# Design review: a minibinder for an archaeal winged helix regulator

The surface under review is formed by the two ends of the target, a winged helix-turn-helix transcriptional regulator from a Candidatus Woesearchaeota archaeon. It takes in helical and loop residues near the N-terminus, a helix near the C-terminus and the tail that follows.

Target sequence: MIHEIFTKKNIEILMFLSKESVHIRDIADILHISPGKVHSAVQLFKKYKLVTERKKKNLKIIELNNNSLLWKKIKQLLEMEVKK

The starting design is a helical minibinder of 85 residues: MSELIEKISSFSSSDSKVKRKVAEITVKALLAAEGNEEIREKIYKLLKELQKEKDEEKVKEKFEKFMKKVSKEEGIDFSKFLNFQ

Predicted complex (target, then binder):
């Protein structure tokens, strides 16, 4: 369900992916999130077309889909804080 | 991380089924509102109030009344999202 995207850890993963395309293991290591939770988050993001995977040699690289209308709306929500 | 997203996350991870449902409906409403700042601010203020409420029935009642009111005022039909089942 779409609201599952809106947890602290899932948003941290999305924000990280907005800056850098990486392998799932790197996400887990850098953000200190269990690999199982990162995998679940990536599957959820793929379901809503927020990310794409591409293969580079033997690695799956996870990339944020910057052209996604949903990502643009989520980014807007992340910045919709009432002045503070 | 915005304070609105932090409130949504708090409700989404709550032990209360009602508060988790509030989070779900809130996300759907905000996405349907497409950046309407007035709706965002009204919802944020409501979530701050509901966060302090321990009575699940009061949370449900206040949230439903609020969402119906905002739906009428802004002309966006949120009723299809109001399902606490």
């Amino acid at each position: 369900m779409i609201h599952e995207i809106f947890t602290k850890k899932n948003i941290e993963i999305l924000m990280f992916l907005s800056k850098e395309s990486v392998h799932i293991r790197d996400i887990a290591d850098i953000l200190h999130i269990s690999p199982g939770k990162v995998h679940s988050a990536v599957q959820l993001f793929k379901k809503y077309k927020l990310v794409t995977e591409r293969k580079k040699k033997n690695l799956k690289i996870i990339e944020l889909n910057n052209n996604s209308l949903l990502w643009k709306k989520i980014k807007q929500l992340l910045e919709m804080e009432v002045k503070k | 991380m915005s304070e609105l997203i932090e409130k949504i996350s708090s409700f989404s991870s709550s032990d209360s089924k009602v508060k988790r449902k509030v989070a779900e409906i809130t996300v759907k409403a905000l996405l349907a509102a497409e950046g309407n700042e007035e709706i965002r601010e009204k919802i944020y203020k409501l979530l701050k109030e509901l966060q302090k409420e321990k009575d699940e029935e009061k949370v449900k009642e206040k949230f439903e009344k609020f969402m119906k009111k905002v739906s009428k005022e802004e002309g966006i039909d949120f009723s299809k999202f109001l399902n606490f089942q």

Every structure and outcome here reflects how a computational model sees the interface, and none comes from an experiment. Each trial applies substitutions to the running best binder. At first this is the starting design, which the prediction cannot place reliably on the target.

## Binder helices 1 and 2

Trial 1, E3R/L31A, underperforms the starting design in silico. It reverses a charge on helix 1 and trims a leucine on helix 2 to a methyl group. Lost hydrophobic surface could matter, but neither design has a dependable placement from which to judge.

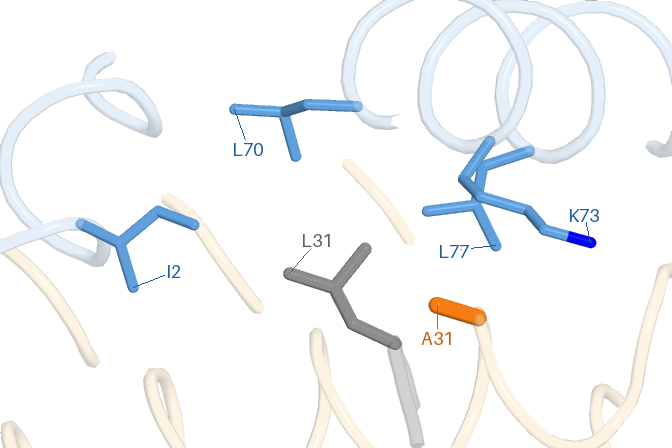
Close-up of L31A, with the old side chain gray, the new one orange, and target Ile2, Leu70, Lys73 and Leu77 blue. The close-ups each come from a single predicted structure, whose polar contacts are dashed; the description keeps to bonds found in a majority of the models.

Trial 2, I8P/V27E, comes out behind in the prediction. Proline tends to disrupt a helix, and glutamate puts a charge where valine offers a nonpolar surface. Either could contribute, though the binding mode remains uncertain. The starting design stays the running best.

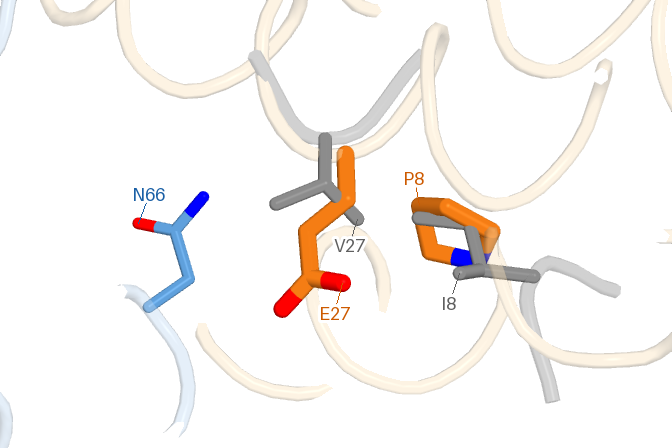
I8P/V27E near target Asn66, with the old binder laid onto the new pose.

## Binder helix 3 and the loop before it

Trial 3, E37K/R40Y, is predicted to stabilize the complex and becomes the running best. The binder now takes a defined position, with its Tyr40 against target Leu77 and Met80 and its Lys37 alongside the same methionine. An aromatic ring plausibly suits this nonpolar patch better than a charged arginine, and lysine offers a hydrocarbon stem. The gain cannot be assigned to either substitution alone.

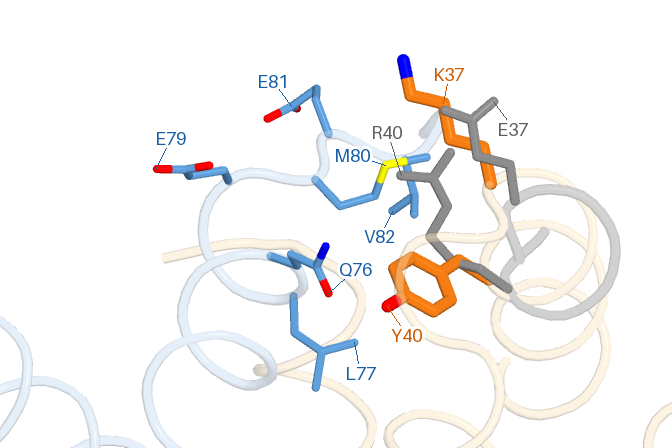
E37K/R40Y with target Gln76, Leu77, Glu79, Met80, Glu81 and Val82.

Trial 4, E41D, leaves the prediction essentially unchanged and is not kept. Binder Glu41 rests against target Val82 and Lys83, whereas the shorter aspartate only grazes them and Glu81. Binder Lys37 gains a hydrogen bond to the backbone of target Glu81, which may offset the lost packing.

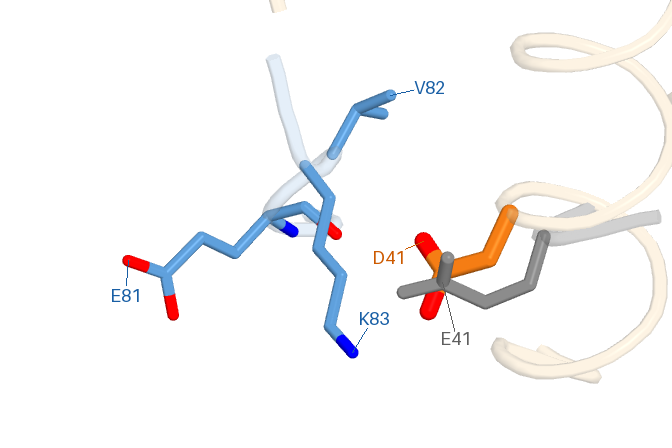
E41D beside target Glu81, Val82 and Lys83.

Trial 5, Y40L/E41K, is expected to reduce affinity sharply. Leucine replaces the ring that covers target Leu77 and Met80, and the binder no longer settles in a clear position. The smaller side chain may cover that patch poorly, or the new lysine may be repelled by target Lys83.

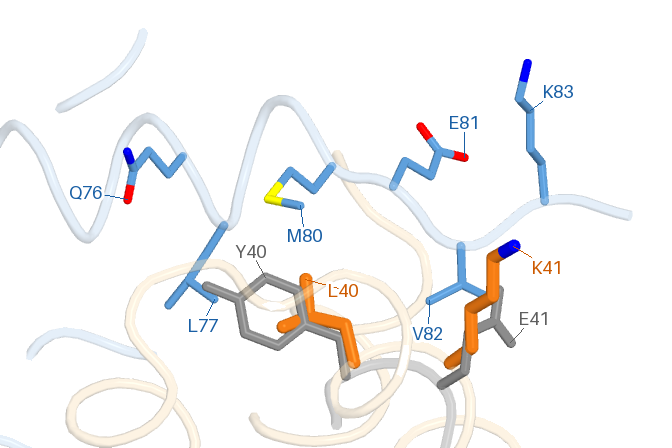
Y40L/E41K with target Leu77, Met80, Val82 and Lys83 among the residues drawn.

Trial 6, E34D, comes out about level in the prediction, so the binder keeps Glu34. That loop residue lies along target Lys73 and forms a salt bridge with it. Aspartate loses the bridge and only brushes target Lys73 and Gln76, while binder Ile5 picks up contact with target Ile11. Either the bridge contributes little or the new contact compensates.

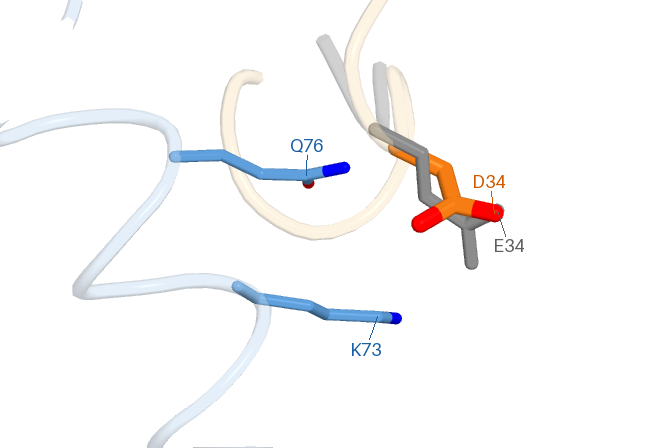
E34D beside target Lys73 and Gln76.

## Around target His3 and Phe6

In trial 7, S12H/V27F underperforms in silico by a wide margin. In the running best, binder Val27 sits against target His3 and Phe6, and binder Ser12 just reaches His3. With both side chains enlarged, no reliable placement remains, which suggests crowding at one or both positions.

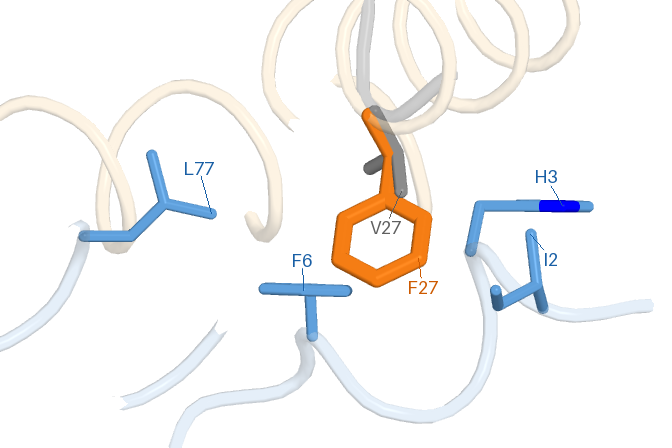
V27F with target Ile2, His3, Phe6 and Leu77, the variant laid onto the earlier design's pose.

Trial 8, V27I, is predicted to destabilize the complex. Isoleucine adds only one carbon to the side chain facing target His3 and Phe6, yet the binder's position becomes uncertain. The contacts do not explain why.

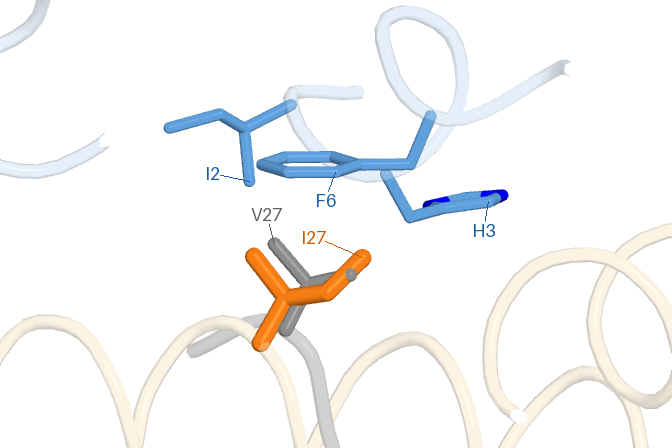
V27I beside target Ile2, His3 and Phe6.

Trial 9, V27F alone, comes out far behind in the prediction. The defined binding mode disappears again, so this substitution can produce a large setback without S12H. A rigid phenyl ring is probably too bulky for the space valine occupies beside target His3 and Phe6.

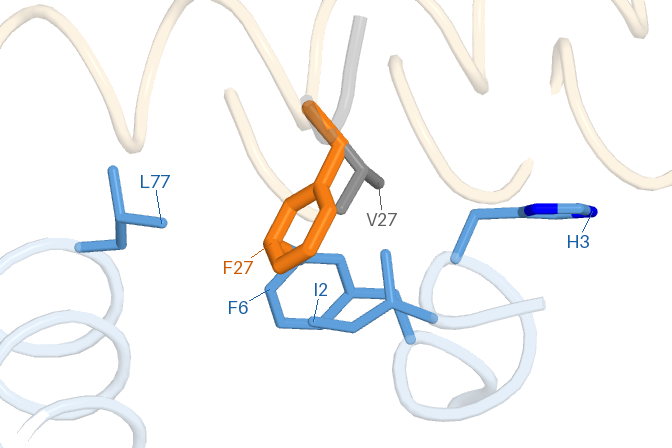
V27F with target Ile2, His3, Phe6 and Leu77.

## Around target Leu77 and Met80

Trial 10, K37L/Y40W, is expected to reduce affinity, leaving the trial 3 design as the running best. Binder Lys37 and Tyr40 both touch target Met80, and their more hydrophobic replacements give no dependable placement. Added nonpolar surface seems insufficient here. Tryptophan may fit poorly, but its effect cannot be separated from the loss of lysine.

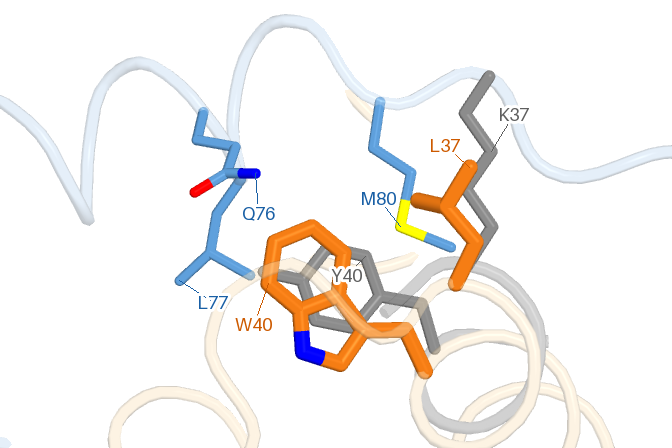
K37L/Y40W with target Gln76, Leu77 and Met80.

## Around target Thr7 and Lys8

Trial 11, E6R/S9I, outperforms the running best in silico, and both substitutions are carried forward. Binder Ser9 touches target Thr7, while Ile9 spans Thr7 and Lys8. Binder Glu6 skims target Lys8, but Arg6 has no consistent partner on the target. Elsewhere, binder Ile5 gains target Leu77, and binder Leu31 trades target Ile2 for Lys73. Isoleucine's broader packing and a small reseating of the binder are plausible causes, although an indirect role for arginine remains possible.

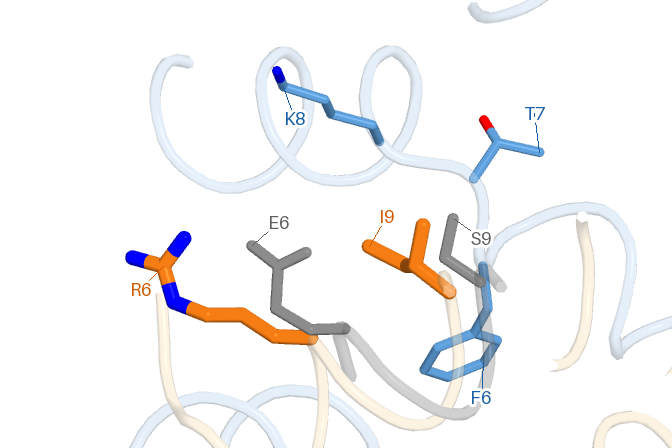
E6R/S9I with target Phe6, Thr7 and Lys8.

## The target's C-terminal helix and tail

Trial 12, M1E/Y40L, is predicted to destabilize the complex severely. It removes both the binder methionine touching target Ile11 and the ring over target Leu77 and Met80, and the placement becomes unreliable. Y40L has now accompanied two large setbacks, which casts suspicion on it without isolating it.

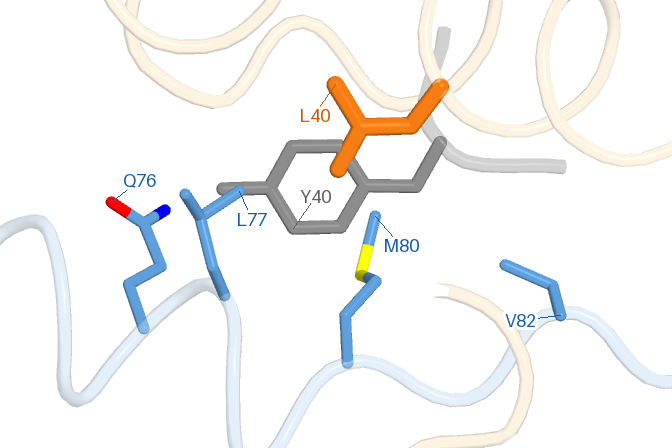
Y40L with target Gln76, Leu77, Met80 and Val82.

With Y40N/Y44T, trial 13 falls far behind in the prediction. Binder Asn40 still meets target Met80 but not Leu77, and Thr44 gives up tyrosine's contact with target Val82 for a glancing one with Met80. Binder Leu4 and Lys37 also lose target Val82 and Met80, respectively, although binder Ile8 gains target Phe6. Two small polar side chains apparently cannot replace the nonpolar cover of two rings.

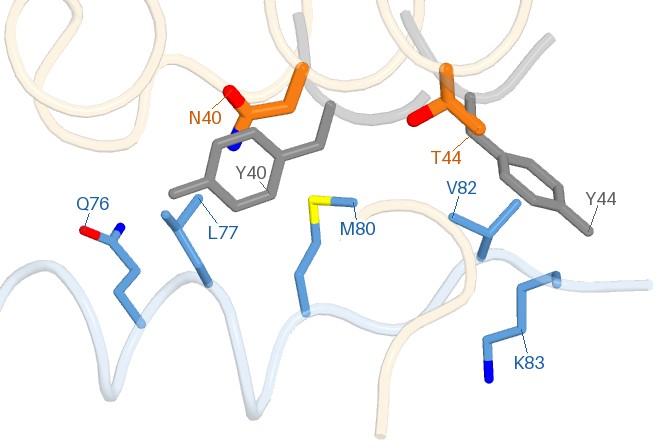
Y40N/Y44T with target Gln76, Leu77, Met80, Val82 and Lys83.

Trial 14, L4K/Y44R, is expected to reduce affinity greatly. Binder Leu4 and Tyr44 both lie against target Val82, with Leu4 also reaching target Leu77, and the variant has no clear binding mode. Two positive charges probably suit this hydrophobic spot poorly, especially with target Lys83 and Lys84 next along the chain.

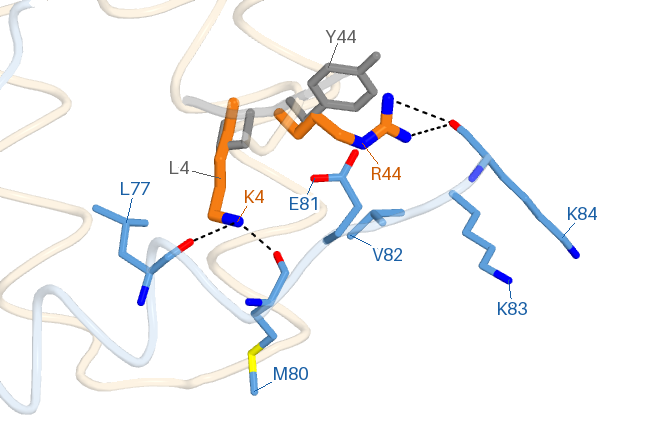
L4K/Y44R with target Leu77 and the tail from Met80 to Lys84.

Trial 15, L31V, underperforms heavily in silico. Binder Leu31 reaches target Lys73 and Ile74, whereas with valine the binder cannot be placed with confidence. Both side chains are hydrophobic, so the likely problem is valine's shorter reach or its branching near the backbone, which is less favorable in a helix. Inadequate reach would also fit trial 1, which includes L31A.

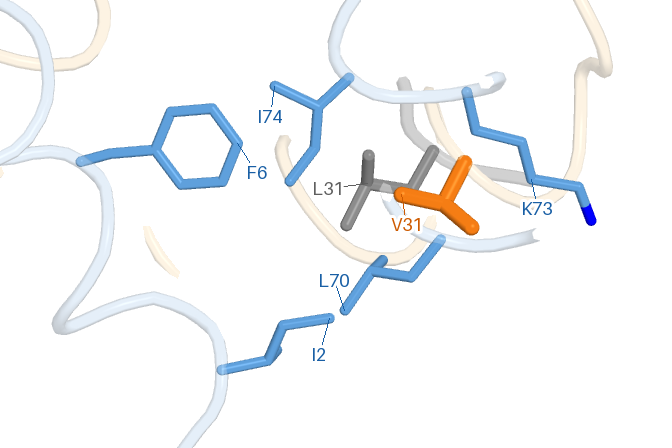
L31V with target Ile2, Phe6, Leu70, Lys73 and Ile74.

Trial 16, L4Q/G35S, makes little difference to the prediction and is not adopted. Binder Gln4 loses leucine's contact with target Leu77 but stays against Val82 and hydrogen bonds to its backbone. Binder Ser35 hydrogen bonds to target Gln76, which glycine only skims. Meanwhile, binder Leu31 regains target Ile2 and binder Ile5 loses target Phe6. The new polar contacts may roughly balance the lost packing.

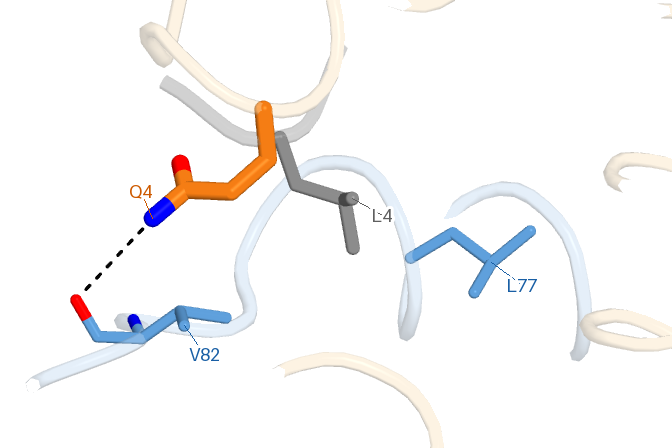
L4Q beside target Leu77 and Val82.

## The contact face of binder helix 2

Trial 17, V27I, comes out ahead in the prediction and becomes the running best. Binder Ile27 meets target His3 and Phe6, just as valine does. The same substitution underperforms in trial 8, and the only difference in the binder now is E6R/S9I. Those substitutions may seat it so that the extra carbon fills space usefully, though the unchanged contact partners cannot confirm this. A substitution's value can depend on the sequence around it.

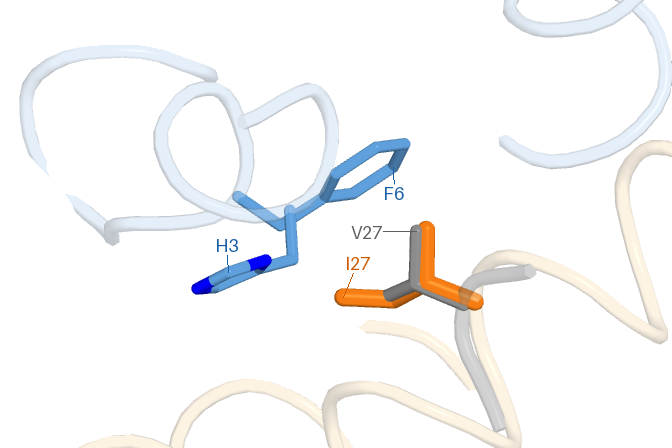
V27I beside target His3 and Phe6.

Trial 18, L30F/L31Q, is predicted to destabilize the complex substantially. Binder Phe30 retains leucine's contact with target Leu77. Binder Leu31, which in this running best sits against target Ile2, Lys73 and Ile74, becomes a glutamine that only grazes target Ile2, Leu70 and Lys73. Binder Glu34 loses its salt bridge, binder Leu4 shifts from target Val82 to Met80, and new contacts from binder Ser2 to target Leu77 and Leu78 do not compensate. A polar amide at a largely nonpolar site is the likelier cause, but phenylalanine's bulk may contribute.

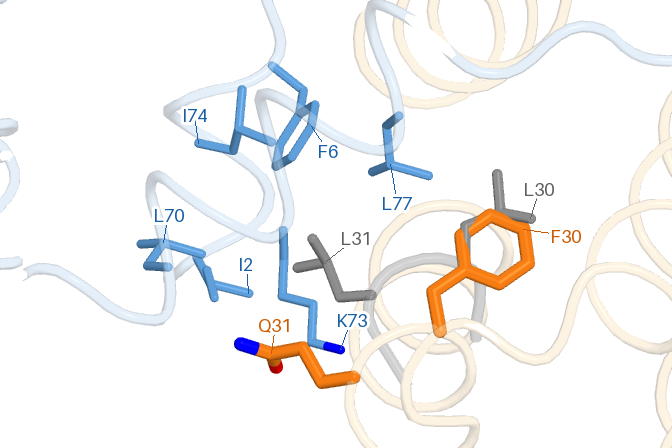
L30F/L31Q with target Ile2, Phe6, Leu70, Lys73, Ile74 and Leu77.

## Around target Lys84

Trial 19, E3L/V70L, is expected to enhance affinity, and both substitutions are kept. Binder Leu3 lies against target Lys84, as glutamate does, while binder position 70 on helix 4 has no persistent target contact before or after. Leucine may suit the lysine's hydrocarbon stem, or V70L may improve packing within the binder. The contacts do not settle the question.

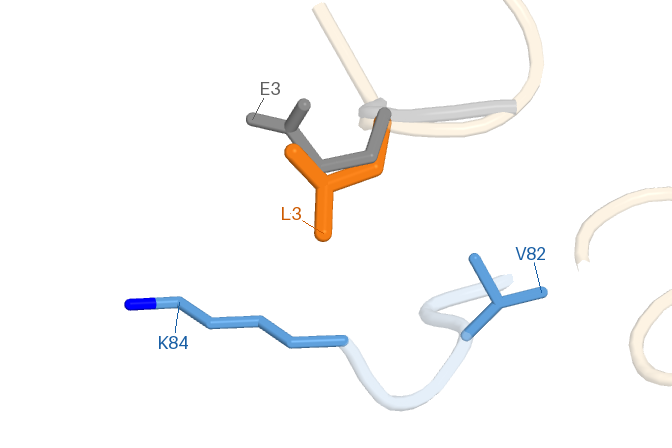
E3L beside target Val82 and Lys84.

## The interface as a whole

The best design overall is that of trial 19: MSLLIRKIISFSSSDSKVKRKVAEITIKALLAAEGNKEIYEKIYKLLKELQKEKDEEKVKEKFEKFMKKLSKEEGIDFSKFLNFQ

It carries E3L/E6R/S9I/V27I/E37K/R40Y/V70L, far outperforms the starting design in silico, and has a confidently predicted interface.

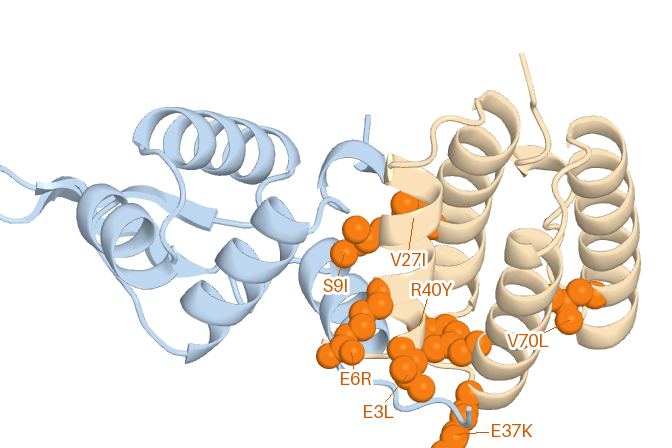
The whole final complex, with the target pale blue, the binder pale orange and side chains that differ from the start as orange spheres.

The predictions favor broad nonpolar cover of the target's C-terminal helix and tail. Target Leu77 is central, contacted by binder Leu4, Ile5, Leu30 and Tyr40. Binder Tyr40 and Lys37 cover target Met80, binder Tyr44 lies against target Val82 and Lys84, and binder Lys48 hydrogen bonds to the backbone of that last residue. Tyrosine is the best-supported choice at binder positions 40 and 44. Every variant replacing either tyrosine falls behind, although each carries two substitutions.

On binder helices 1 and 2, the predictions favor aliphatic side chains of the right size. These are leucine at 31 against target Lys73 and Ile74, isoleucine at 9 against target Thr7 and Lys8, and, with E6R/S9I present, isoleucine at 27 against target His3 and Phe6. Polar contacts appear more negotiable: shortening binder Glu34 or Glu41 changes little, as does exchanging some packing for hydrogen bonds with L4Q/G35S.

The clearest binder choices to avoid are phenylalanine at 27 and valine at 31, each sufficient for a large predicted loss. Paired substitutions also argue against a polar residue at 31, smaller side chains in place of the two tyrosines, and positive charges at both 4 and 44.